# Side-chain swaps in a nanobody modelled against a UPF0102 protein

The target is ENN08_02045, a UPF0102 family protein from Bacteroidota, possibly shown as a single domain. Its site combines a helical face carrying charged and nonpolar side chains with neighbouring loops and a strand.

Target sequence: MAEHNELGKSGEQIAIEHLTNKGYKILETNWRAGRFEIDIIAQVNKQIIVAEVKTRTSNYLMEPEAAVTKDKRRMLIKAADIYVQRHNIDLEVRFDIISIVISKEEFRINHIEDAFYPMM

Starting nanobody (125 residues): QVQLVESGGGVVQTGDSLMLSCTVSGHTLSKYDSGWFRQTPRKQREFVAAILPSGRIVIYGNSVKGRFTVSRDNAKNMVYLRMNSLKPEDTAVYFCAVNTDYDKIGSPGDDYDYWGQGTQVTVSS

Structure prediction before any mutation:
């Protein structure tokens, strides 16, 4: 779905507004623990959502899963574990990909829920 | 000196349940990934399950998902593997392992530093 990028917002800002508009509570942005990074941590429906934001300036609408490598998935899983341990969280964790394509003065969001599981 | 000792293996029938235990000494388990692997004489070591330090994130191999459950008791420095609906294909030596380098990024099988001696599980048809 194409939307107007009135303020020249970054992909991360677009993702935060998208999640907020869908009723997610944003817990962290750009969270870091050592070399572990999570773009957005949010909460909805008794779940912790770890969201990886992918921003592109071209019309690559068909690769959100292909852009998250096996190593990146493992890093995100370990990062989420650190976060839930530090905050003593007992909620399930869901891993999402938010793909944003910025084209001219518009953007399009493809939000993939449950994009991958902590499975190997 | 980190040591891992598996126990609970044995001979069981198809459809039975069995629980394996792994006692970890010489290290505080609560800081590290723990996992279970298995091996038959003719195959590569197969990933079975892993549980991350919080105990809230678990990973299962495709062949055991839905049948096996991994858990940990950090106070006792123990890791468990409950195996339900056992099949002859589950016959293997089961190894417990820990990964002490929490910053490492890579595949589960390649990241584990310390391994137990293994415990045999034999499932009769």
């Amino acid at each position: 779905m194409a939307e107007h990028n009135e303020l020249g917002k970054s992909g991360e800002q677009i993702a935060i507004e998208h999640l907020t508009n869908k009723g997610y509570k944003i817990l962290e942005t750009n969270w870091r623990a050592g070399r572990f990074e999570i773009d957005i941590i949010a909460q909805v429906n008794k779940q912790i959502i770890v969201a990886e934001v992918k921003t592109r300036t071209s019309n690559y609408l068909m690769e959100p899963e292909a852009a998250v490598t096996k190593d990146k998935r493992r890093m995100l899983i370990k990062a989420a574990d650190i976060y839930v341990q530090r905050h003593n969280i007992d909620l399930e964790v869901r891993f999402d990909i938010i793909s944003i394509v910025i084209s001219k003065e518009e953007f399009r969001i493809n939000h993939i829920e449950d994009a991958f599981y902590p499975m190997m | 000196q980190v040591q891992l000792v598996e126990s609970g293996g044995g001979v069981v029938q198809t459809g039975d349940s069995l629980m394996l235990s792994c006692t970890v000494s010489g290290h505080t388990l609560s800081k590290y990934d723990s996992g279970w692997f298995r091996q038959t004489p003719r195959k590569q070591r197969e990933f079975v399950a892993a549980i991350l330090p919080s105990g809230r994130i678990v990973i299962y191999g495709n062949s055991v998902k839905g049948r096996f459950t991994v858990s940990r008791d950090n106070a006792k420095n123990m890791v468990y593997l409950r195996m339900n609906s056992l099949k002859p294909e589950d016959t293997a030596v089961y190894f417990c392992a820990v990964n002490t380098d929490y910053d490492k990024i890579g595949s589960p099988g390649d990241d584990y530093d310390y391994w137990g001696q293994g415990t045999q599980v034999t499932v009769s048809s």

Residues are numbered sequentially along each chain, without an antibody numbering scheme. All structures and effects on binding are computed, not measured, and reflect a prediction model's assessment of the interface.

Initially, the binder's CDR2 lies against target Asp81 and its surroundings, while CDR3 meets target Arg74 and Lys78. Each trial alters the best design so far, called the template, and is compared with it.

## Trial 1: valines in place of Ile57 and Ser107

Binder Ile57, in CDR2, rests against target Ala80, Asp81 and Pro118, while Ser107, in CDR3, only grazes target Arg74. The calculation favors the pair, which becomes the template.

Val57 contacts target Asp81 and Val93, and Val107 still just brushes Arg74. The shorter side chain at 57 may fit better near the strand, though neither swap is tested alone.

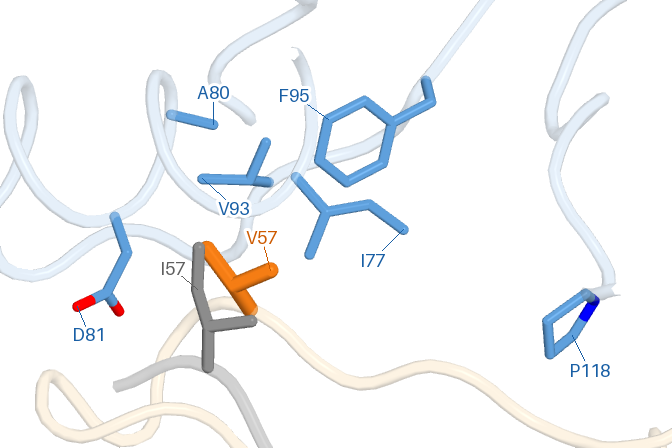
Valine in place of Ile57 near target Ala80, Asp81, Val93 and Pro118, with the old side chain gray, the new one orange and target residues blue. Here and below, any dashes link polar atoms that lie close in one sampled model; the text counts only contacts that most of the models share.

## Trial 2: methionine in place of Arg56

In CDR2, binder Arg56 lies against target Val84 and forms a salt bridge with Asp90. Methionine outperforms it in silico and is carried forward.

Met56 touches target Val84, Asp90, Leu91 and Glu92, and its backbone hydrogen-bonds to that of Val93. Broader packing and backbone pairing apparently outweigh losing the salt bridge and the contacts of binder Phe47 and Ile59 with target Pro118.

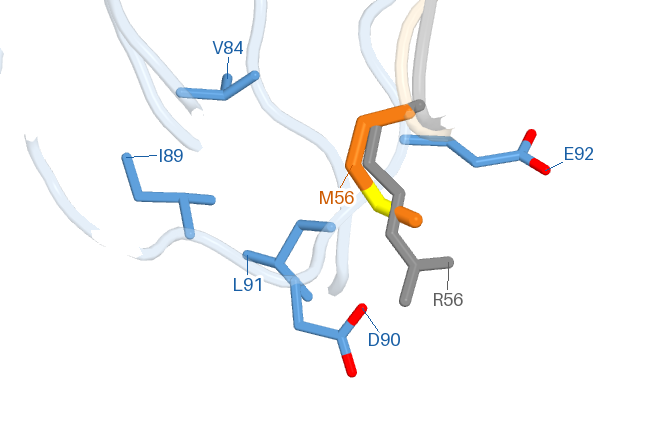
Methionine in place of Arg56, beside target Val84, Asp90, Leu91 and Glu92.

## Trial 3: leucine in place of Met56, alanine in place of Asp110

Binder Met56 spans target Val84 and residues 90–93, and Asp110 in CDR3 pairs with target Arg74. This variant is inferior by the score.

The pose shifts, Leu56 retains only Val84, and Ala110 has no stable contact. Branched leucine may lack methionine's reach, although the lost salt bridge could also contribute.

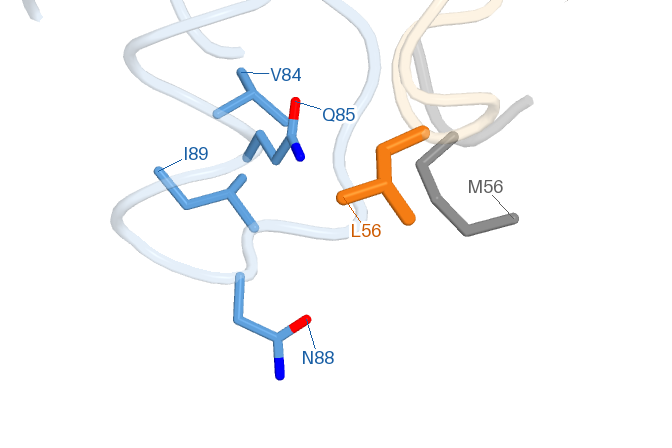
Leucine in place of Met56 near target Val84, Gln85 and Asn88, with the old binder superposed.

## Trial 4: lysine in place of Met56, serine in place of Lys104

Binder Met56 sits along the target's 90–92 loop, whereas Lys104 in CDR3 has no lasting contact. Together the swaps are predicted to be harmful.

Lys56 hydrogen-bonds to target Asn88 instead, and Ser104 stays free. The binder moves, taking Val57 off target Ala80 and Phe95. Lysine is flexible like methionine, but its charged tip probably resists the same packing.

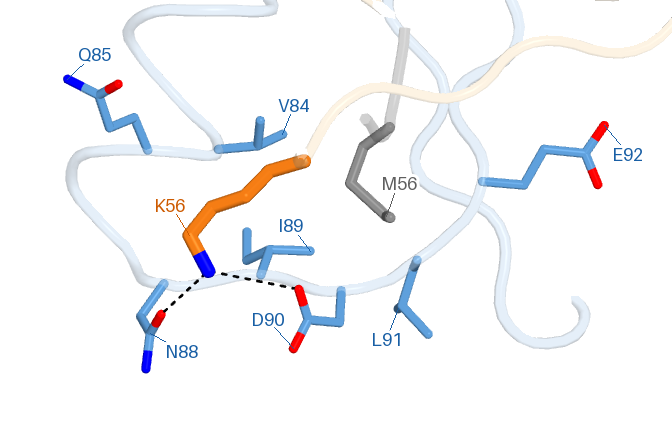
Lysine in place of Met56, with target Val84, Asn88 and Asp90.

## Trial 5: proline in place of Val107

In the current template, binder Val107 leans on target Met120. Proline here is strongly disfavored by the calculation.

Pro107 makes no steady contact, and the binder shifts: Met56 leaves target Val84, Asp90 and Leu91, while framework Phe37 and Phe47 meet the target's C-terminal end. Proline's ring may impose an unsuitable bend on CDR3.

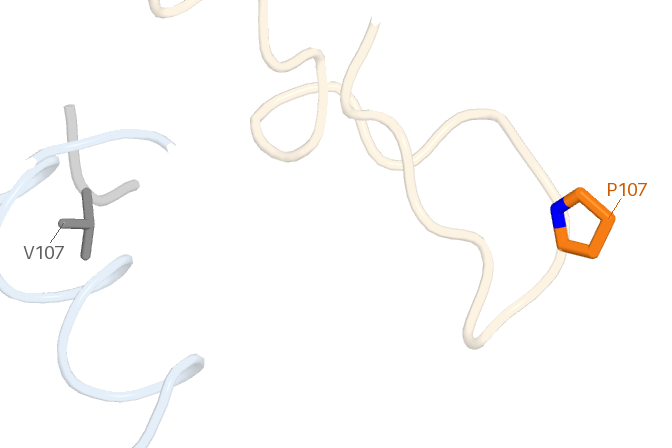
Proline in place of Val107, with the old binder superposed and no target residue close enough to draw.

## Trial 6: tyrosine in place of Gly109, asparagine in place of Asp110

Within CDR3, Gly109 has no regular partner, and Asp110 forms a salt bridge with target Arg74. The pair is predicted to be harmless but no improvement, so the template stands.

Neither new residue holds a contact, and binder Ile59 loses target Met120. The Asp110 salt bridge therefore seems dispensable.

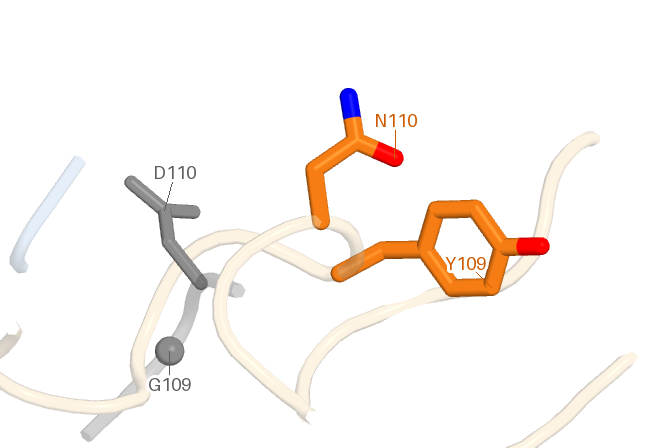
Tyrosine in place of Gly109 and asparagine in place of Asp110, with the old binder superposed and no target residue nearby.

## Trial 7: lysine in place of Met56, glycine in place of Asp110

Binder Met56 supplies packing and the backbone bond to target Val93, while Asp110 engages target Arg74. The variant underperforms badly in silico.

Again Lys56 turns to target Asn88, the pose changes, and binder Val57 loses target Ala80 and Phe95. Gly110 has no stable contact. Added CDR3 flexibility might explain why the drop exceeds that in trial 4.

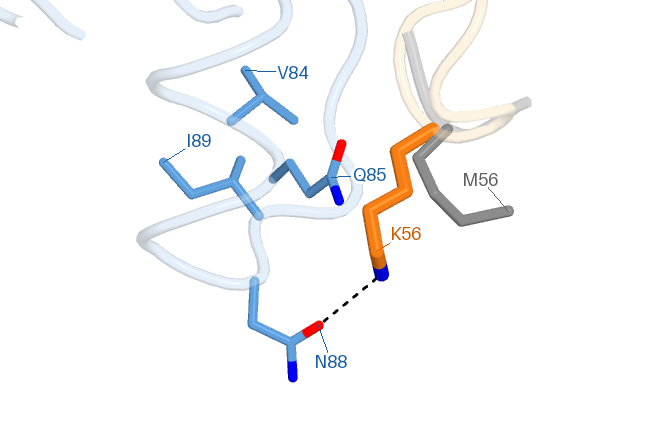
Lysine in place of Met56 near target Val84 and Asn88, with the old binder superposed.

## Trial 8: asparagine in place of Ser54, valine in place of Lys104

Binder Ser54, in CDR2, hydrogen-bonds to target Asp81 through both backbone and side chain, and touches Gln85. Lys104 lacks a steady partner. By the score, the result is far inferior.

No reliable pose emerges. Asparagine may be too large for serine's close fit against Asp81, but an effect of Val104 cannot be excluded.

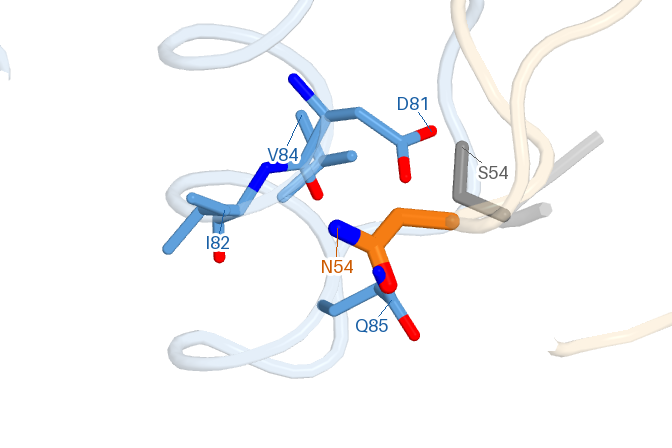
Asparagine in place of Ser54, laid onto the template's pose beside target Asp81 and Gln85.

## Trial 9: asparagine in place of Gly109

Binder Gly109 makes no consistent contact with the target. The calculation is indifferent to this swap, and glycine stays.

Asn109 also finds no partner. Together with trial 6, this suggests a tolerant position outside the interface.

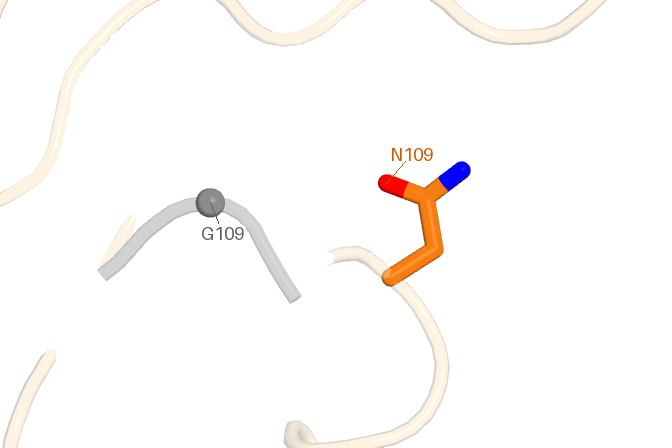
Asparagine in place of Gly109, with the old binder superposed and no target residue in range.

## Trial 10: arginine in place of Leu52, proline in place of Asp103

Binder Leu52, in CDR2, nestles against target Ile77 and Asp81, and Asp103, in CDR3, skims target Arg35. The combination is predicted to be very harmful.

The model cannot place this binder with confidence. Arginine could bury bulk and charge against Ile77, and proline could distort CDR3; their effects are not separated.

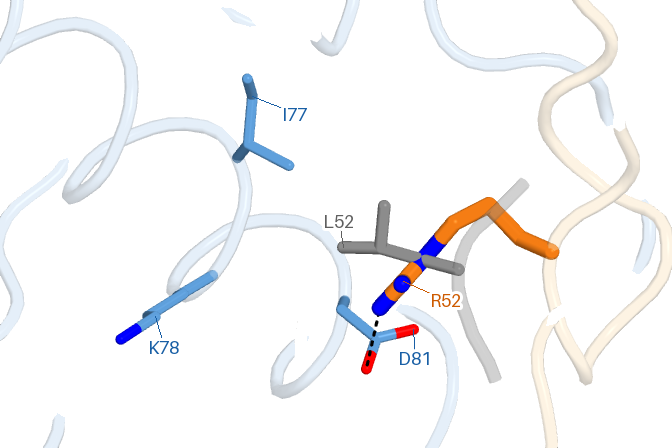
Arginine in place of Leu52, with target Ile77, Lys78 and Asp81.

## Trial 11: valine in place of Met56, asparagine in place of Val107

Binder Met56 reaches from target Val84 to Val93, and Val107 contacts target Met120. These swaps underperform in silico.

Val56 keeps Val84 and Asp90 but loses Leu91, Glu92 and the backbone bond, probably because it is too short. Polar Asn107 gives up Met120, so either swap could account for the decline.

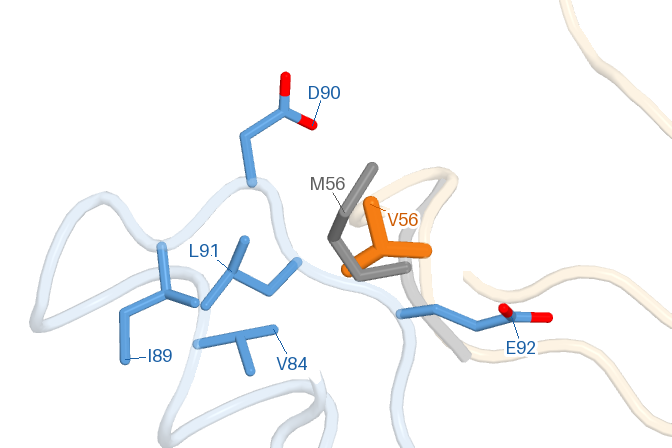
Valine in place of Met56, beside target Val84, Asp90, Leu91 and Glu92.

## Trial 12: histidine in place of Met56

This time binder Met56, with its contacts to target Val84 and residues 90–93, changes alone. Histidine is disfavored by the calculation.

His56 touches only target Gln85, and in the shifted pose binder Val57 loses target Ala80 and Phe95. A rigid, polar ring seems unable to follow methionine's path.

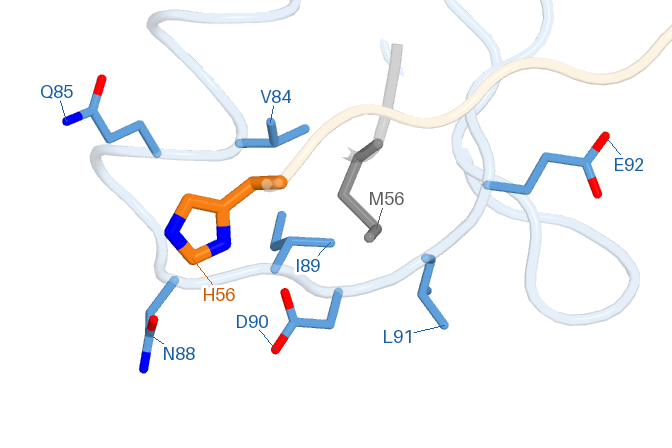
Histidine in place of Met56, with target Val84, Gln85 and Asp90.

## Trial 13: proline in place of Tyr102, aspartate in place of Pro108

Neither CDR3 residue holds a steady contact in the template. The variant is superior by the score and becomes the new template.

Asp108 forms a salt bridge with target Lys70, and Pro102 lightly touches target Lys78. Binder Lys104 gains a backbone hydrogen bond to Lys78, and Ile105 settles on target Ile77, though Ile59 loses target Met120. Charge pairing and a reshaped loop may both help.

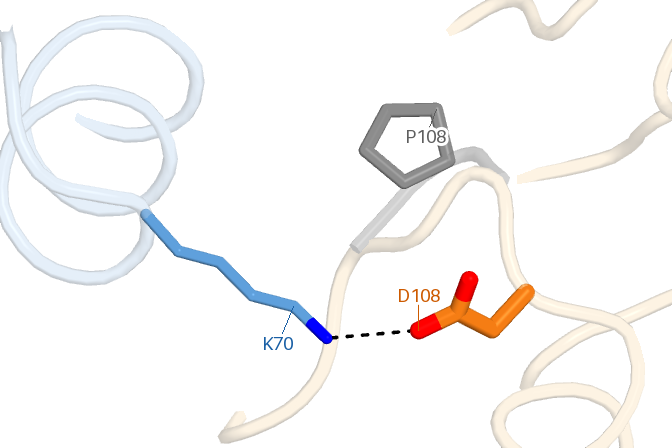
Aspartate in place of Pro108 beside target Lys70, with the old binder superposed.

## Trial 14: glutamates in place of Ser54 and Asp103

Binder Ser54 hydrogen-bonds to target Asp81, and Asp103 now forms a salt bridge with target Arg35. In silico, the pair underperforms by a wide margin.

The prediction yields no trustworthy pose. Glu54 would bring bulk and a like charge to Asp81, making it a likelier culprit than the conservative swap at 103.

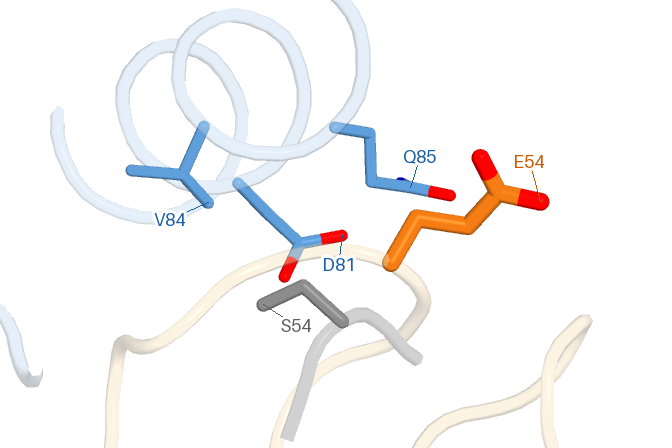
Glutamate in place of Ser54, laid onto the template's pose near target Asp81, Val84 and Gln85.

## Trial 15: glutamate in place of Leu52, isoleucine in place of Val57

Binder Leu52 covers target Ile77, Lys78 and Asp81, while Val57 fits among target Ala80, Asp81, Val93 and Phe95. The calculation heavily disfavors this variant.

Its placement is too uncertain to assign contacts. Glu52 would put an acid beside Ile77 and Asp81. Ile57 was accommodated in the starting design but might crowd the present fit.

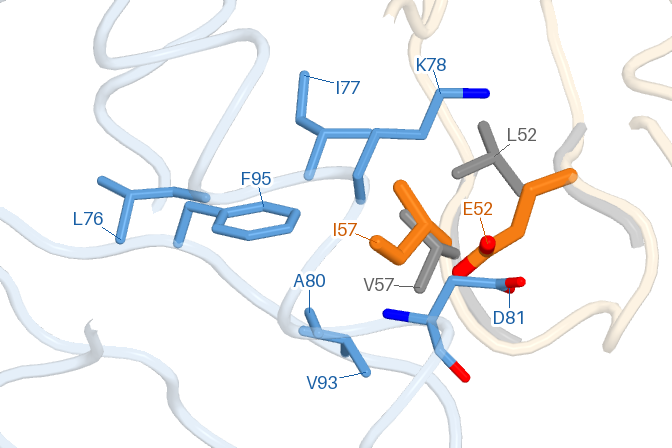
Glutamate in place of Leu52 and isoleucine in place of Val57, laid onto the template's pose with target Ile77, Asp81, Val93 and Phe95.

## Trial 16: phenylalanine in place of Tyr32

Binder Tyr32, in CDR1, has no stable target contact. The swap leaves the score essentially level and is not kept.

Phe32 likewise stays clear of the target, so the hydroxyl appears unimportant.

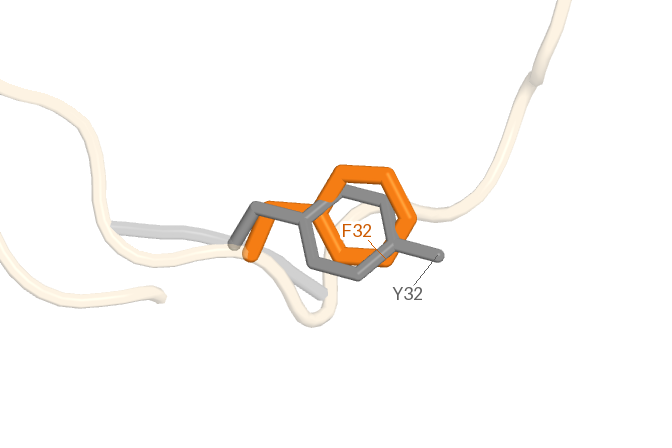
Phenylalanine in place of Tyr32, with no target residue near enough to show.

## Trial 17: serine in place of Thr28, glutamate in place of Asp110

Binder Thr28, in CDR1, has no steady contact, and in this template neither does Asp110. The pair is predicted to be neutral, leaving the template unchanged.

Neither replacement engages the target, as might be expected of conservative swaps outside the interface.

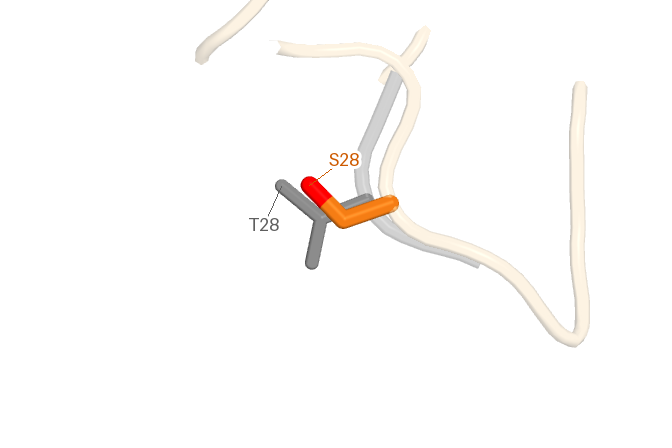
Serine in place of Thr28, with no target residue drawn.

## The resulting design

The best design is that of trial 13, carrying Met56, Val57, Pro102, Val107 and Asp108. It is far superior to the start by the score, and its interface is predicted with confidence.

Final sequence: QVQLVESGGGVVQTGDSLMLSCTVSGHTLSKYDSGWFRQTPRKQREFVAAILPSGMVVIYGNSVKGRFTVSRDNAKNMVYLRMNSLKPEDTAVYFCAVNTDPDKIGVDGDDYDYWGQGTQVTVSS

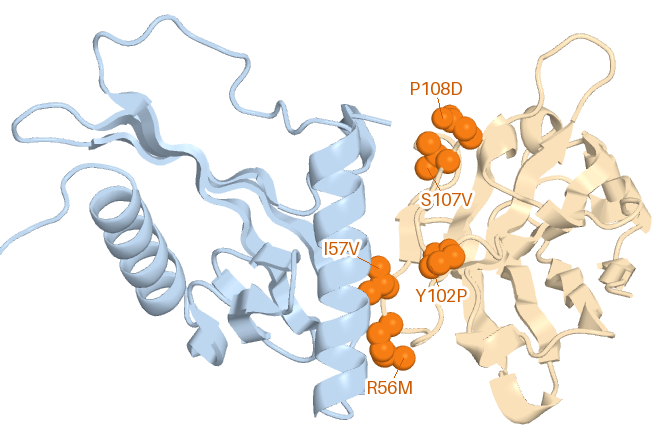
The final complex, with the target pale blue, the binder pale orange and side chains that differ from the start as orange spheres.

## What the predictions favor for this target

CDR2 carries the core of the modelled interface. The predictions favor nonpolar Leu52 against target Ile77, small Ser54 hydrogen-bonding to target Asp81, and compact Val57 against target Ala80, Val93 and Phe95. Position 56 suits a long, unbranched, uncharged side chain: methionine follows the target's 90–92 loop and pairs its backbone with Val93.

Around this core, acidic residues meet the target's basic ones: binder Asp33 with Lys78, Asp103 with Arg35 and Asp108 with Lys70. Binder Ile105 adds nonpolar packing on the helix, and framework Asn62 and Lys65 touch target Tyr117, with Lys65 also pairing with target Asp114. Binder positions 28, 32 and 109 appear tolerant, as does 110 for asparagine or glutamate.

The predictions argue against proline at 107 and against branched, ring-shaped or positively charged side chains at 56. They also disfavor charge at 52 and larger residues at 54, although those swaps, like several at 56, are tested only in pairs.